# Shaping a nanobody against a tail assembly chaperone

The target is a tail assembly chaperone: MSEKVKVTVGAKAYSFHDQSTGITIARGEERELTLRQLGSKKIQMALNSGHLRMIADKNKVEKYSASDLDKLEKKLTAQFEKGMEVAKIAKAYTLEELTLIAARHEIVAEQNDTPVTLVQALLEEFEEQSK

The starting nanobody is: QVQLQESGGGLVQAGGSLRLSCAASGRPYIPDEMGWFRQAPGKEREFVAAVTASGGSTYNADSVKGRFTISRDNAKNTVSLQMNSLKPEDTAVYYCAAVAQPLDPALANLYWGQGTQVTVSS

A model of the two together, with the target as the first chain:
Amino acid sequence: MSEKVKVTVGAKAYSFHDQSTGITIARGEERELTLRQLGSKKIQMALNSGHLRMIADKNKVEKYSASDLDKLEKKLTAQFEKGMEVAKIAKAYTLEELTLIAARHEIVAEQNDTPVTLVQALLEEFEEQSK
Amino acid sequence: QVQLQESGGGLVQAGGSLRLSCAASGRPYIPDEMGWFRQAPGKEREFVAAVTASGGSTYNADSVKGRFTISRDNAKNTVSLQMNSLKPEDTAVYYCAAVAQPLDPALANLYWGQGTQVTVSS
Repeated sequence: MSEKVKVTVGAKAYSFHDQSTGITIARGEERELTLRQLGSKKIQMALNSGHLRMIADKNKVEKYSASDLDKLEKKLTAQFEKGMEVAKIAKAYTLEELTLIAARHEIVAEQNDTPVTLVQALLEEFEEQSK
Repeated sequence: QVQLQESGGGLVQAGGSLRLSCAASGRPYIPDEMGWFRQAPGKEREFVAAVTASGGSTYNADSVKGRFTISRDNAKNTVSLQMNSLKPEDTAVYYCAAVAQPLDPALANLYWGQGTQVTVSS
């Protein structure tokens, strides 16, 4: 698995160049960057503005503590089984935690997702599987 | 969100040592890379050292090679920087940094600590 972070040029831009790191990224090109390169002022500004964007990597979900995610998912499933309100369940998790759990079920979190929307999507998956 | 909390800064005499530590909290997963940057007064922030999530790959800026050692404890989600043979030019605010790009561009980010002052007197 790659331990580097992948980036690409955002949809509104044609290319990116950072003189301080020597990095040039063409439209449609993916580049792997180190922490050193990501710390460049121009690259950070580009990430903040959307000139560059980080590329999600589904395989990296498996690099994070699988046992921690198993515990969280068991807790979530138990809350679903008890019939708890979605809004109450959502308060028990961070957006990051829910995004990681959702990815295990092939639910890709989008930029406008909230803990509530992700819990709702996961509940729908749970109910579908229970039928 | 990831929160980074630095510790271990302070005043030390030239030739001395300090150990900086940084803990990542606020989520259950391990950042892809953690490391340190520093910023001296009137200068741009510069890279110091980084270590990957596997803990097997480390790299240092040339200016600190042989003197600073970065290490990582994934069970505690912490990174440490052992700084030996300190010189006055090492005086700076040291920032912990972490990058996580797991699964979702909305959550992928480069996170920064608030900084800890290291002052090396002659």

The site includes a helical patch around target L35, L38 and G39, strand residues V5 and M54, a loop running through I55, A56 and D57, and helical surfaces bearing V61, Y64 and E96. The nanobody meets it with its binding loops, CDR1, CDR2 and CDR3, and part of its framework. Numbering is sequential along each chain and follows no antibody scheme.

Every structure here, and the direction of every change in binding, comes from computation and has not been checked by experiment. Each candidate is made from, and compared with, the best design so far, called the incumbent.

## CDR1 and CDR3 across the site

What does P28S/Y59F/A108M/N109L do? It is predicted to diminish binding sharply. In the incumbent, binder A108 rests against target M54, while the other mutated residues make little or no contact. Methionine may crowd that spot, but the candidate has no reliable modelled placement to show it.

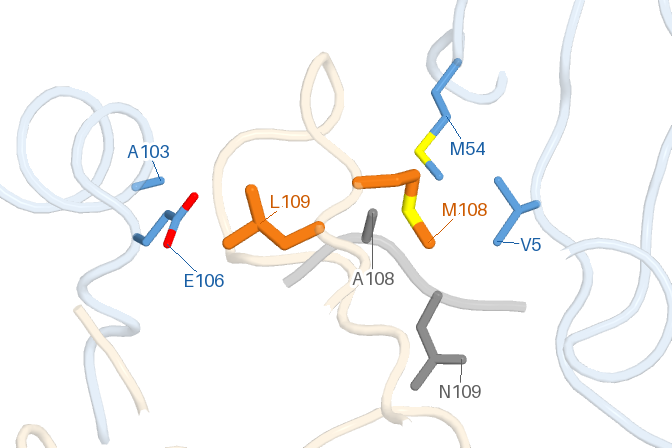
A108M and N109L near target V5 and M54, with old side chains in gray, new ones in orange and target residues in blue. Only one of the repeated predictions is pictured each time, with dashes for its possible hydrogen bonds; some don't hold up in repeat predictions, and the text doesn't count them.

How does P28T/Y29F/Q101L fare? It is computed to be unfavorable, with an uncertain pose. Binder Y29 hydrogen-bonds to target E96 in the incumbent, and binder Q101 to the backbone of target K6 and I55. Neither replacement side chain can form those bonds, though the cost cannot be assigned to any one mutation.

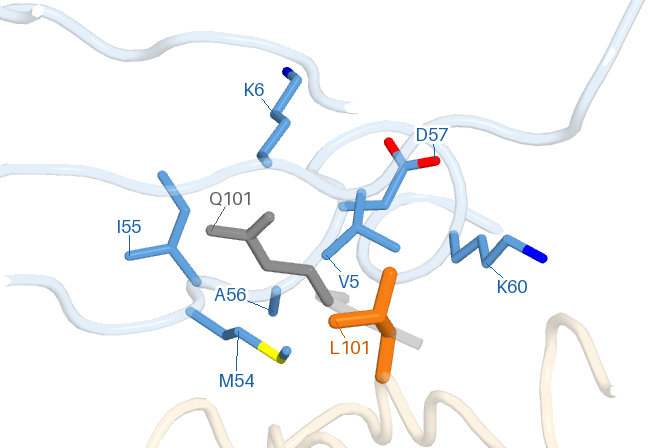
Q101L among target V5, K6, I55 and D57.

What about R27G/I30P/A97I/L103E? This set is predicted to be harmful. Glycine removes binder R27's salt bridge to target E96, and glutamate puts a charge where binder L103 lies against target V61 and L100. Both are plausible costs, but no dependable pose emerges.

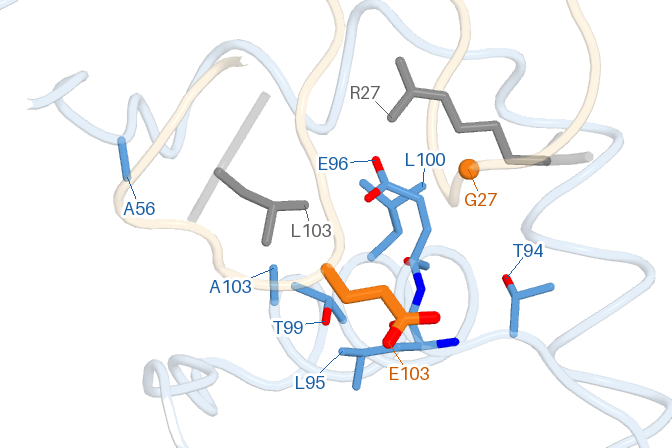
L103E and R27G laid onto the incumbent's pose, near target E96, T99 and L100.

What happens when prolines give way in P28H/P31L/P102R? The candidate is predicted to boost binding and becomes the incumbent. The nanobody shifts, and its H28 grazes target V108 and A109, while its L31 and R102 find no steady partner. The hydrogen bond to the backbone of target D57 passes from binder position 102 to Q101, and binder Y29 lets go of target E96. The new side chains explain little directly, so removing rigid prolines may simply let the loops settle differently.

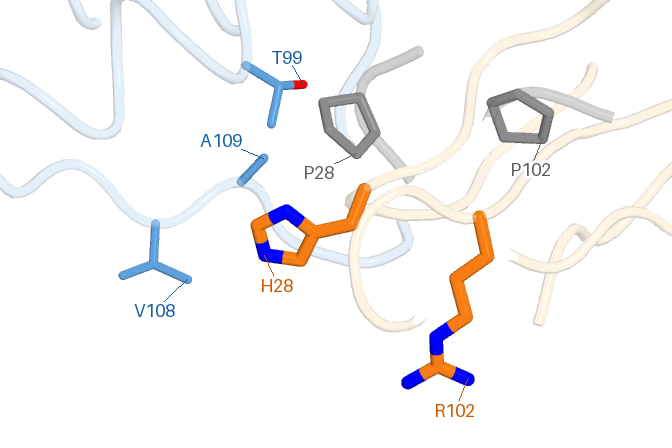
P102R and P28H near target T99, V108 and A109, with the old binder laid onto the new pose.

How does the CDR3 pair A106G/A108P affect this incumbent? It is computed to be unfavorable. Beforehand, binder A106 brushes target A56 and binder A108 sits against target M54. Glycine loosens a backbone and proline restricts it, so the pair may reshape the loop, but the resulting placement is unclear.

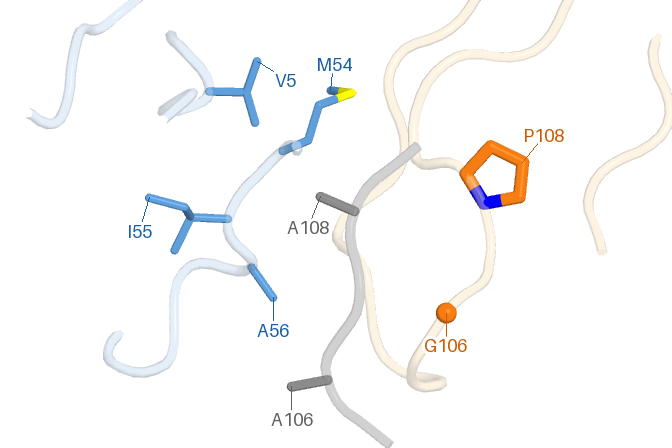
A108P and A106G laid onto the incumbent's pose, beside target V5, M54 and A56.

What comes of G26H/M34F in CDR1? It is predicted to be very harmful, and no convincing pose is found. Binder G26 has no stable contact and binder M34 only skims target L35, so lost contacts do not explain the result. The larger side chains may disturb the loop's own shape.

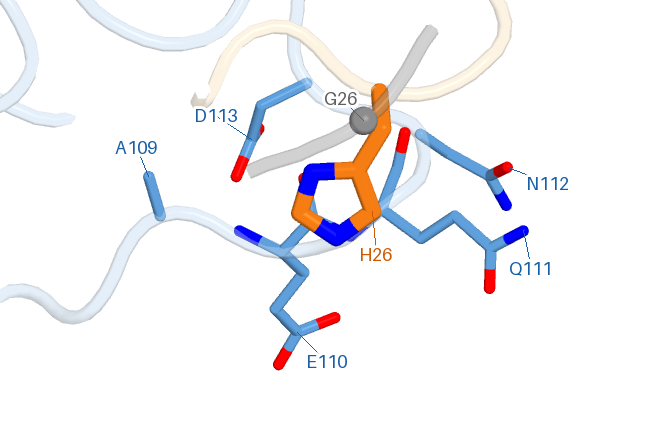
G26H laid onto the incumbent's pose, near target A109, E110 and Q111.

## The L35 helix and the surface around M54

What does D32I/Q101L/P105T/L110F bring? It is predicted to boost binding greatly and takes over as the incumbent. Where binder L110 reached target L38, the broader F110 ring covers target L35, L38, G39 and Q44. Binder position 32 trades a salt bridge with target K60 for packing against target E3, V5 and K60. Binder L101 gives up glutamine's hydrogen bond to lie against target K60 and V61, while binder T105 only grazes target A56.

This surface seems to suit nonpolar side chains, which can use even the carbon stem of a lysine. The mutations share the credit, and Q101L has already appeared in an unfavorable set.

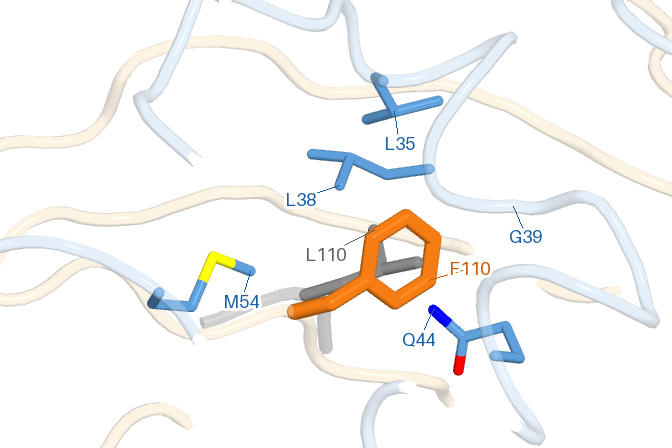
L110F beside target L35, L38, G39 and Q44.

Where does T105W/A108W/F110M lead? It is computed to be strongly unfavorable, with no trustworthy pose. It removes the binder's F110 ring from the target helix and puts tryptophan where the small binder A108 meets target V5 and M54. Lost packing and crowding could both contribute.

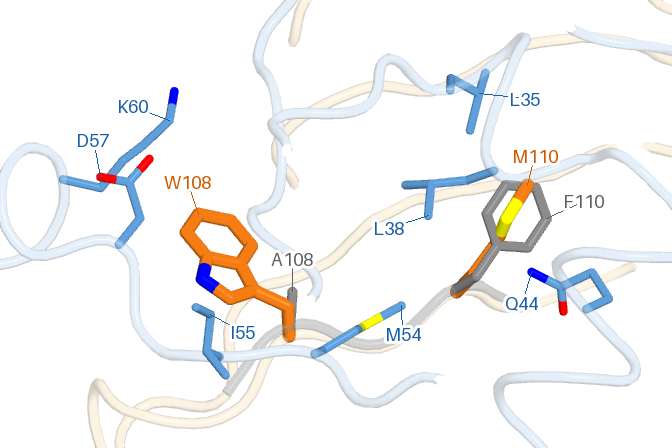
F110M and A108W near target L35, L38, Q44 and M54.

What does A106G/A108P do on the present background? Here it is computed to be favorable, and the candidate becomes the incumbent. Binder G106 sheds alanine's packing against target A56, D57, K58 and V61 but keeps the backbone hydrogen bond to D57. Binder P108 meets target V5 and M54 as alanine did, and binder E33 swaps a hydrogen bond to target L35 for one to target S2.

These contacts offer no obvious reason for a gain. Since the same pair was unfavorable earlier, the intervening mutations probably give CDR3 a shape that suits glycine and proline.

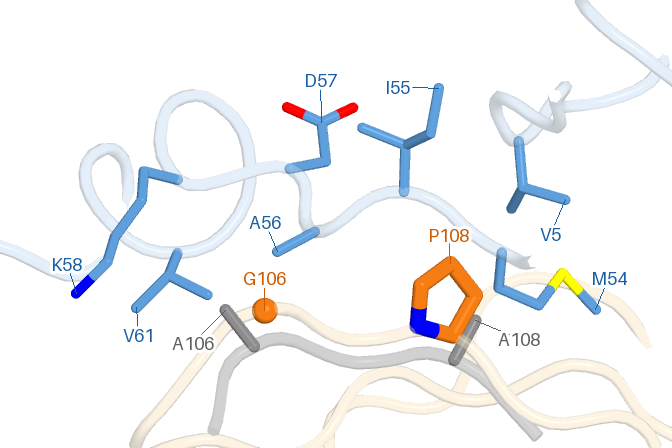
A106G and A108P alongside target V5, M54, D57 and V61.

## The target's N-terminus, helices and D57 loop

How does I32F/A50P/S57E/T105I compare? It is predicted to diminish binding substantially. The pose moves, and binder F32 meets target V5 in place of isoleucine's partners, target E3 and K60. Binder E57 loses serine's hydrogen bond and packing with target M1, while binder positions 50 and 105 stay marginal. A poorer fit at the target's N-terminus may be part of the cost.

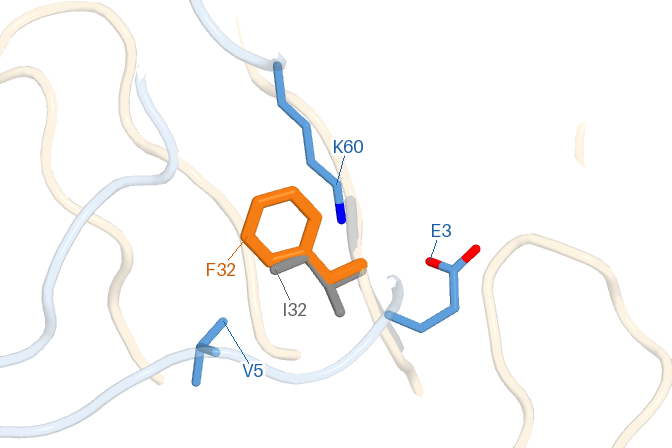
I32F near target E3, V5 and K60, with the old binder laid onto the new pose.

What follows from G106Q/P108F/N109V/F110V in CDR3? It is predicted to be very harmful and cannot be placed with confidence. Valine is probably too short to span the target helix as binder F110 does. The set also replaces the binder's G106 and P108, which sit against target D57 and M54, with much larger residues.

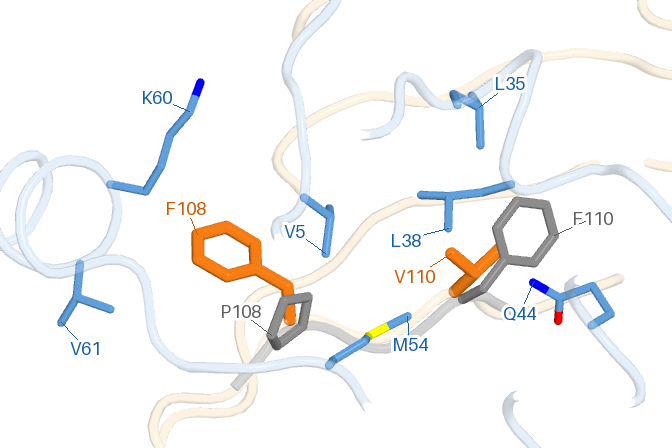
P108F and F110V near target V5, L35, L38 and M54.

What is the effect of I30N/N109R? It is computed to be highly unfavorable. Binder I30 nestles against target V61 and Y64, whereas asparagine holds no steady contact and the pose shifts. Binder position 109 only brushes target M54 either way, making the lost hydrophobic contact the more visible explanation.

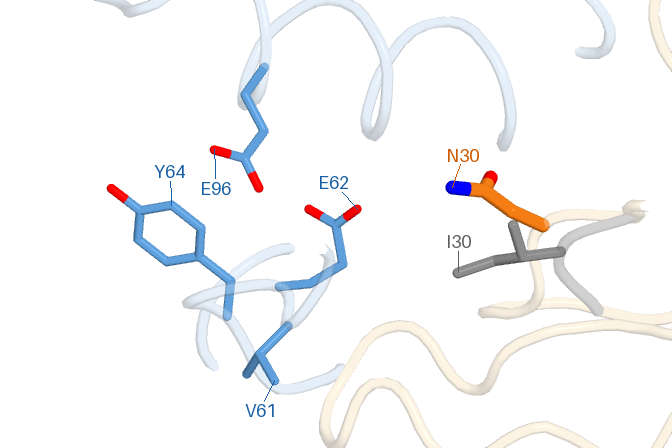
I30N near target V61, Y64 and E96.

How about L31I/D104L/P108V/F110L? This candidate is predicted to diminish binding steeply, and its pose is unresolved. In the incumbent, binder L31 lies against target E96 and hydrogen-bonds to it through the backbone, while binder D104 has no lasting contact. The swaps at binder positions 31, 108 and 110 all stay nonpolar, hinting that shape matters as well as greasiness.

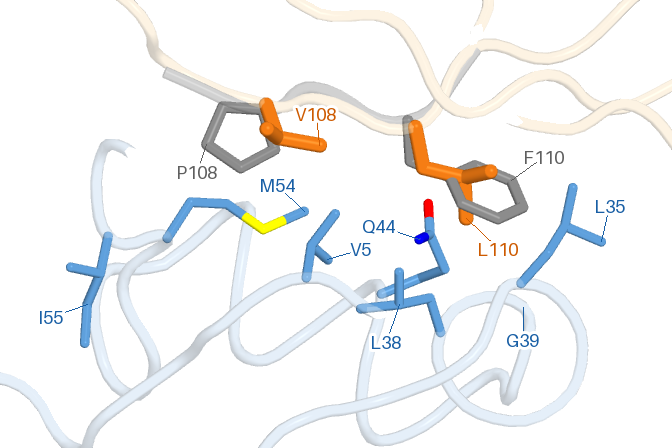
F110L and P108V laid onto the incumbent's pose, by target V5, L35, L38 and M54.

What does R27F/G106L/L107A change? It is predicted to be harmful. In a shifted pose, binder F27 loses arginine's packing against target A109 and E110. Binder L106 reaches target V61 but lacks glycine's backbone bond to target D57, and binder A107 gives up leucine's contact with target M54. The new packing apparently does not cover these losses.

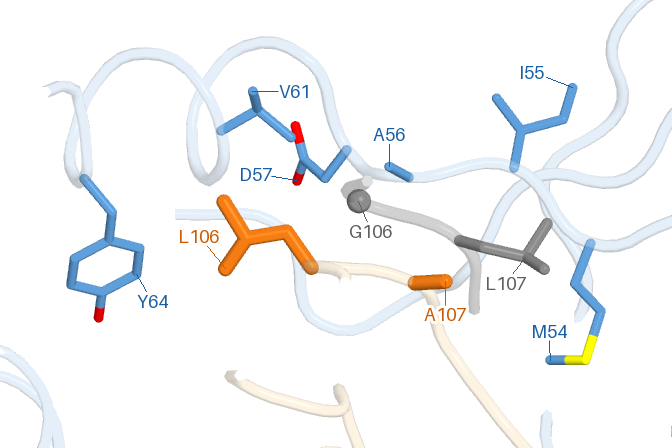
G106L and L107A beside target M54, A56, D57 and V61.

How does S57R/P108V turn out? It is computed to be strongly unfavorable. Binder R57 still touches target M1 but loses the hydrogen bond to its backbone. Binder V108 keeps proline's partners, target V5 and M54, yet the nearby bond from binder G106 to target D57 disappears. Proline may help hold this loop in shape, though either mutation could be responsible.

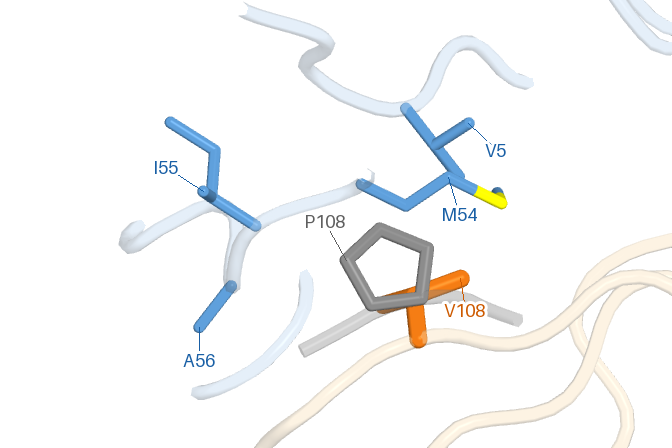
P108V next to target V5, M54, I55 and A56.

What happens with I30N/M34W/L107M/N109Q? It is predicted to diminish binding. Binder N30 now hydrogen-bonds to target Y64 and E96 but loses isoleucine's packing with target V61 and Y64. Binder position 107 moves from target M54 to I55 and A56, and the other mutated residues remain peripheral. New hydrogen bonds, it seems, need not repay lost hydrophobic contact.

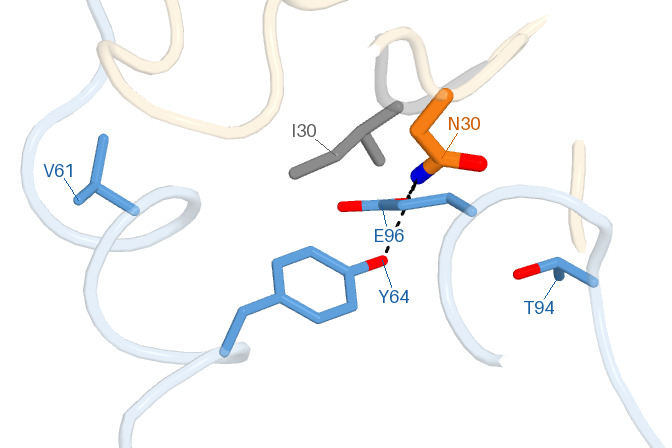
I30N among target V61, Y64, T94 and E96.

What does L31W/L107G do? The pair is computed to be unfavorable. Binder W31 loses both of leucine's interactions with target E96, the packing and the backbone bond. Binder G107 has no side chain to lay against target M54. Leucine may be a better size at both positions.

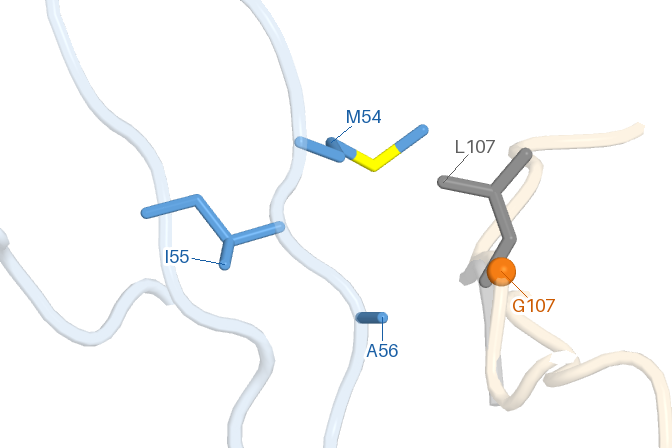
L107G beside target M54, I55 and A56.

How does A98G/T105L/G106A/L107F fare in CDR3? It is predicted to be very harmful. The backbone bond from binder position 106 moves from target D57 to A56, and binder F107 only skims target M54, I55 and A56. Binder positions 98 and 105 contribute little contact before or after, so the loop may be slipping out of register.

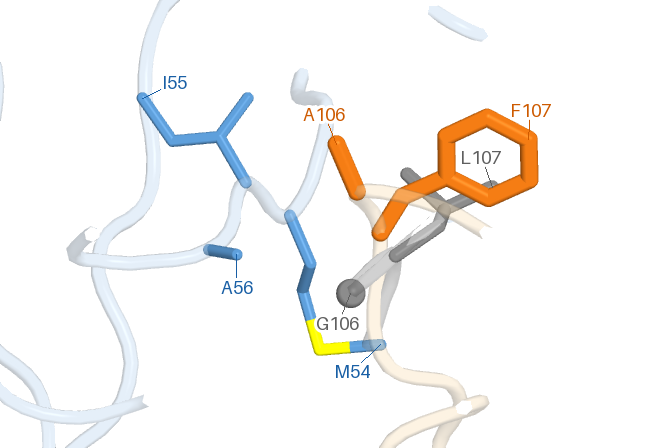
L107F and G106A near target M54, I55 and A56, with the old binder laid onto the new pose.

## The interface as a whole

The best design carries P28H/P31L/D32I/Q101L/P102R/P105T/A106G/A108P/L110F. It is predicted to bind far better than the starting nanobody, with moderate confidence in its modelled interface.

Its sequence is: QVQLQESGGGLVQAGGSLRLSCAASGRHYILIEMGWFRQAPGKEREFVAAVTASGGSTYNADSVKGRFTISRDNAKNTVSLQMNSLKPEDTAVYYCAAVALRLDTGLPNFYWGQGTQVTVSS

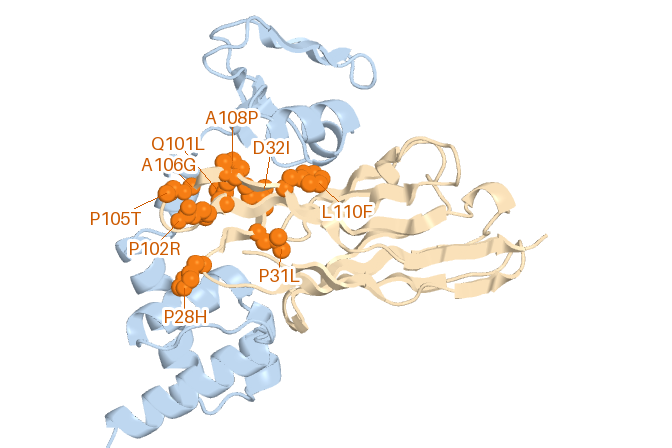
The whole final complex, with the target in pale blue, the binder in pale orange and side chains that differ from the start as orange spheres.

What does this target want from a binder? Every candidate changes several residues together, so preferences at single positions are inferences. The predictions favor a broad aromatic side chain at binder 110, joining framework F37 and W112 around the target's L35 to Q44 patch. They favor aliphatic residues nearby: binder I30 against target V61 and Y64, binder L31 against target E96, binder I32 and L101 along target K60, and binder L107 on target M54.

The predictions also favor small residues where hydrogen bonds reach the target's backbone, with binder S57 at target M1 and binder G106 at target D57. The binder's G106 and P108 are favored as a pair only once D32I/Q101L/P105T/L110F is in place.

They argue against asparagine at binder 30, anything bulkier than alanine or proline at 108, and replacing L107 or F110. Extra hydrophobic bulk is no general remedy: the predictions favor nonpolar side chains sized to each patch, on loops that can keep their backbone hydrogen bonds.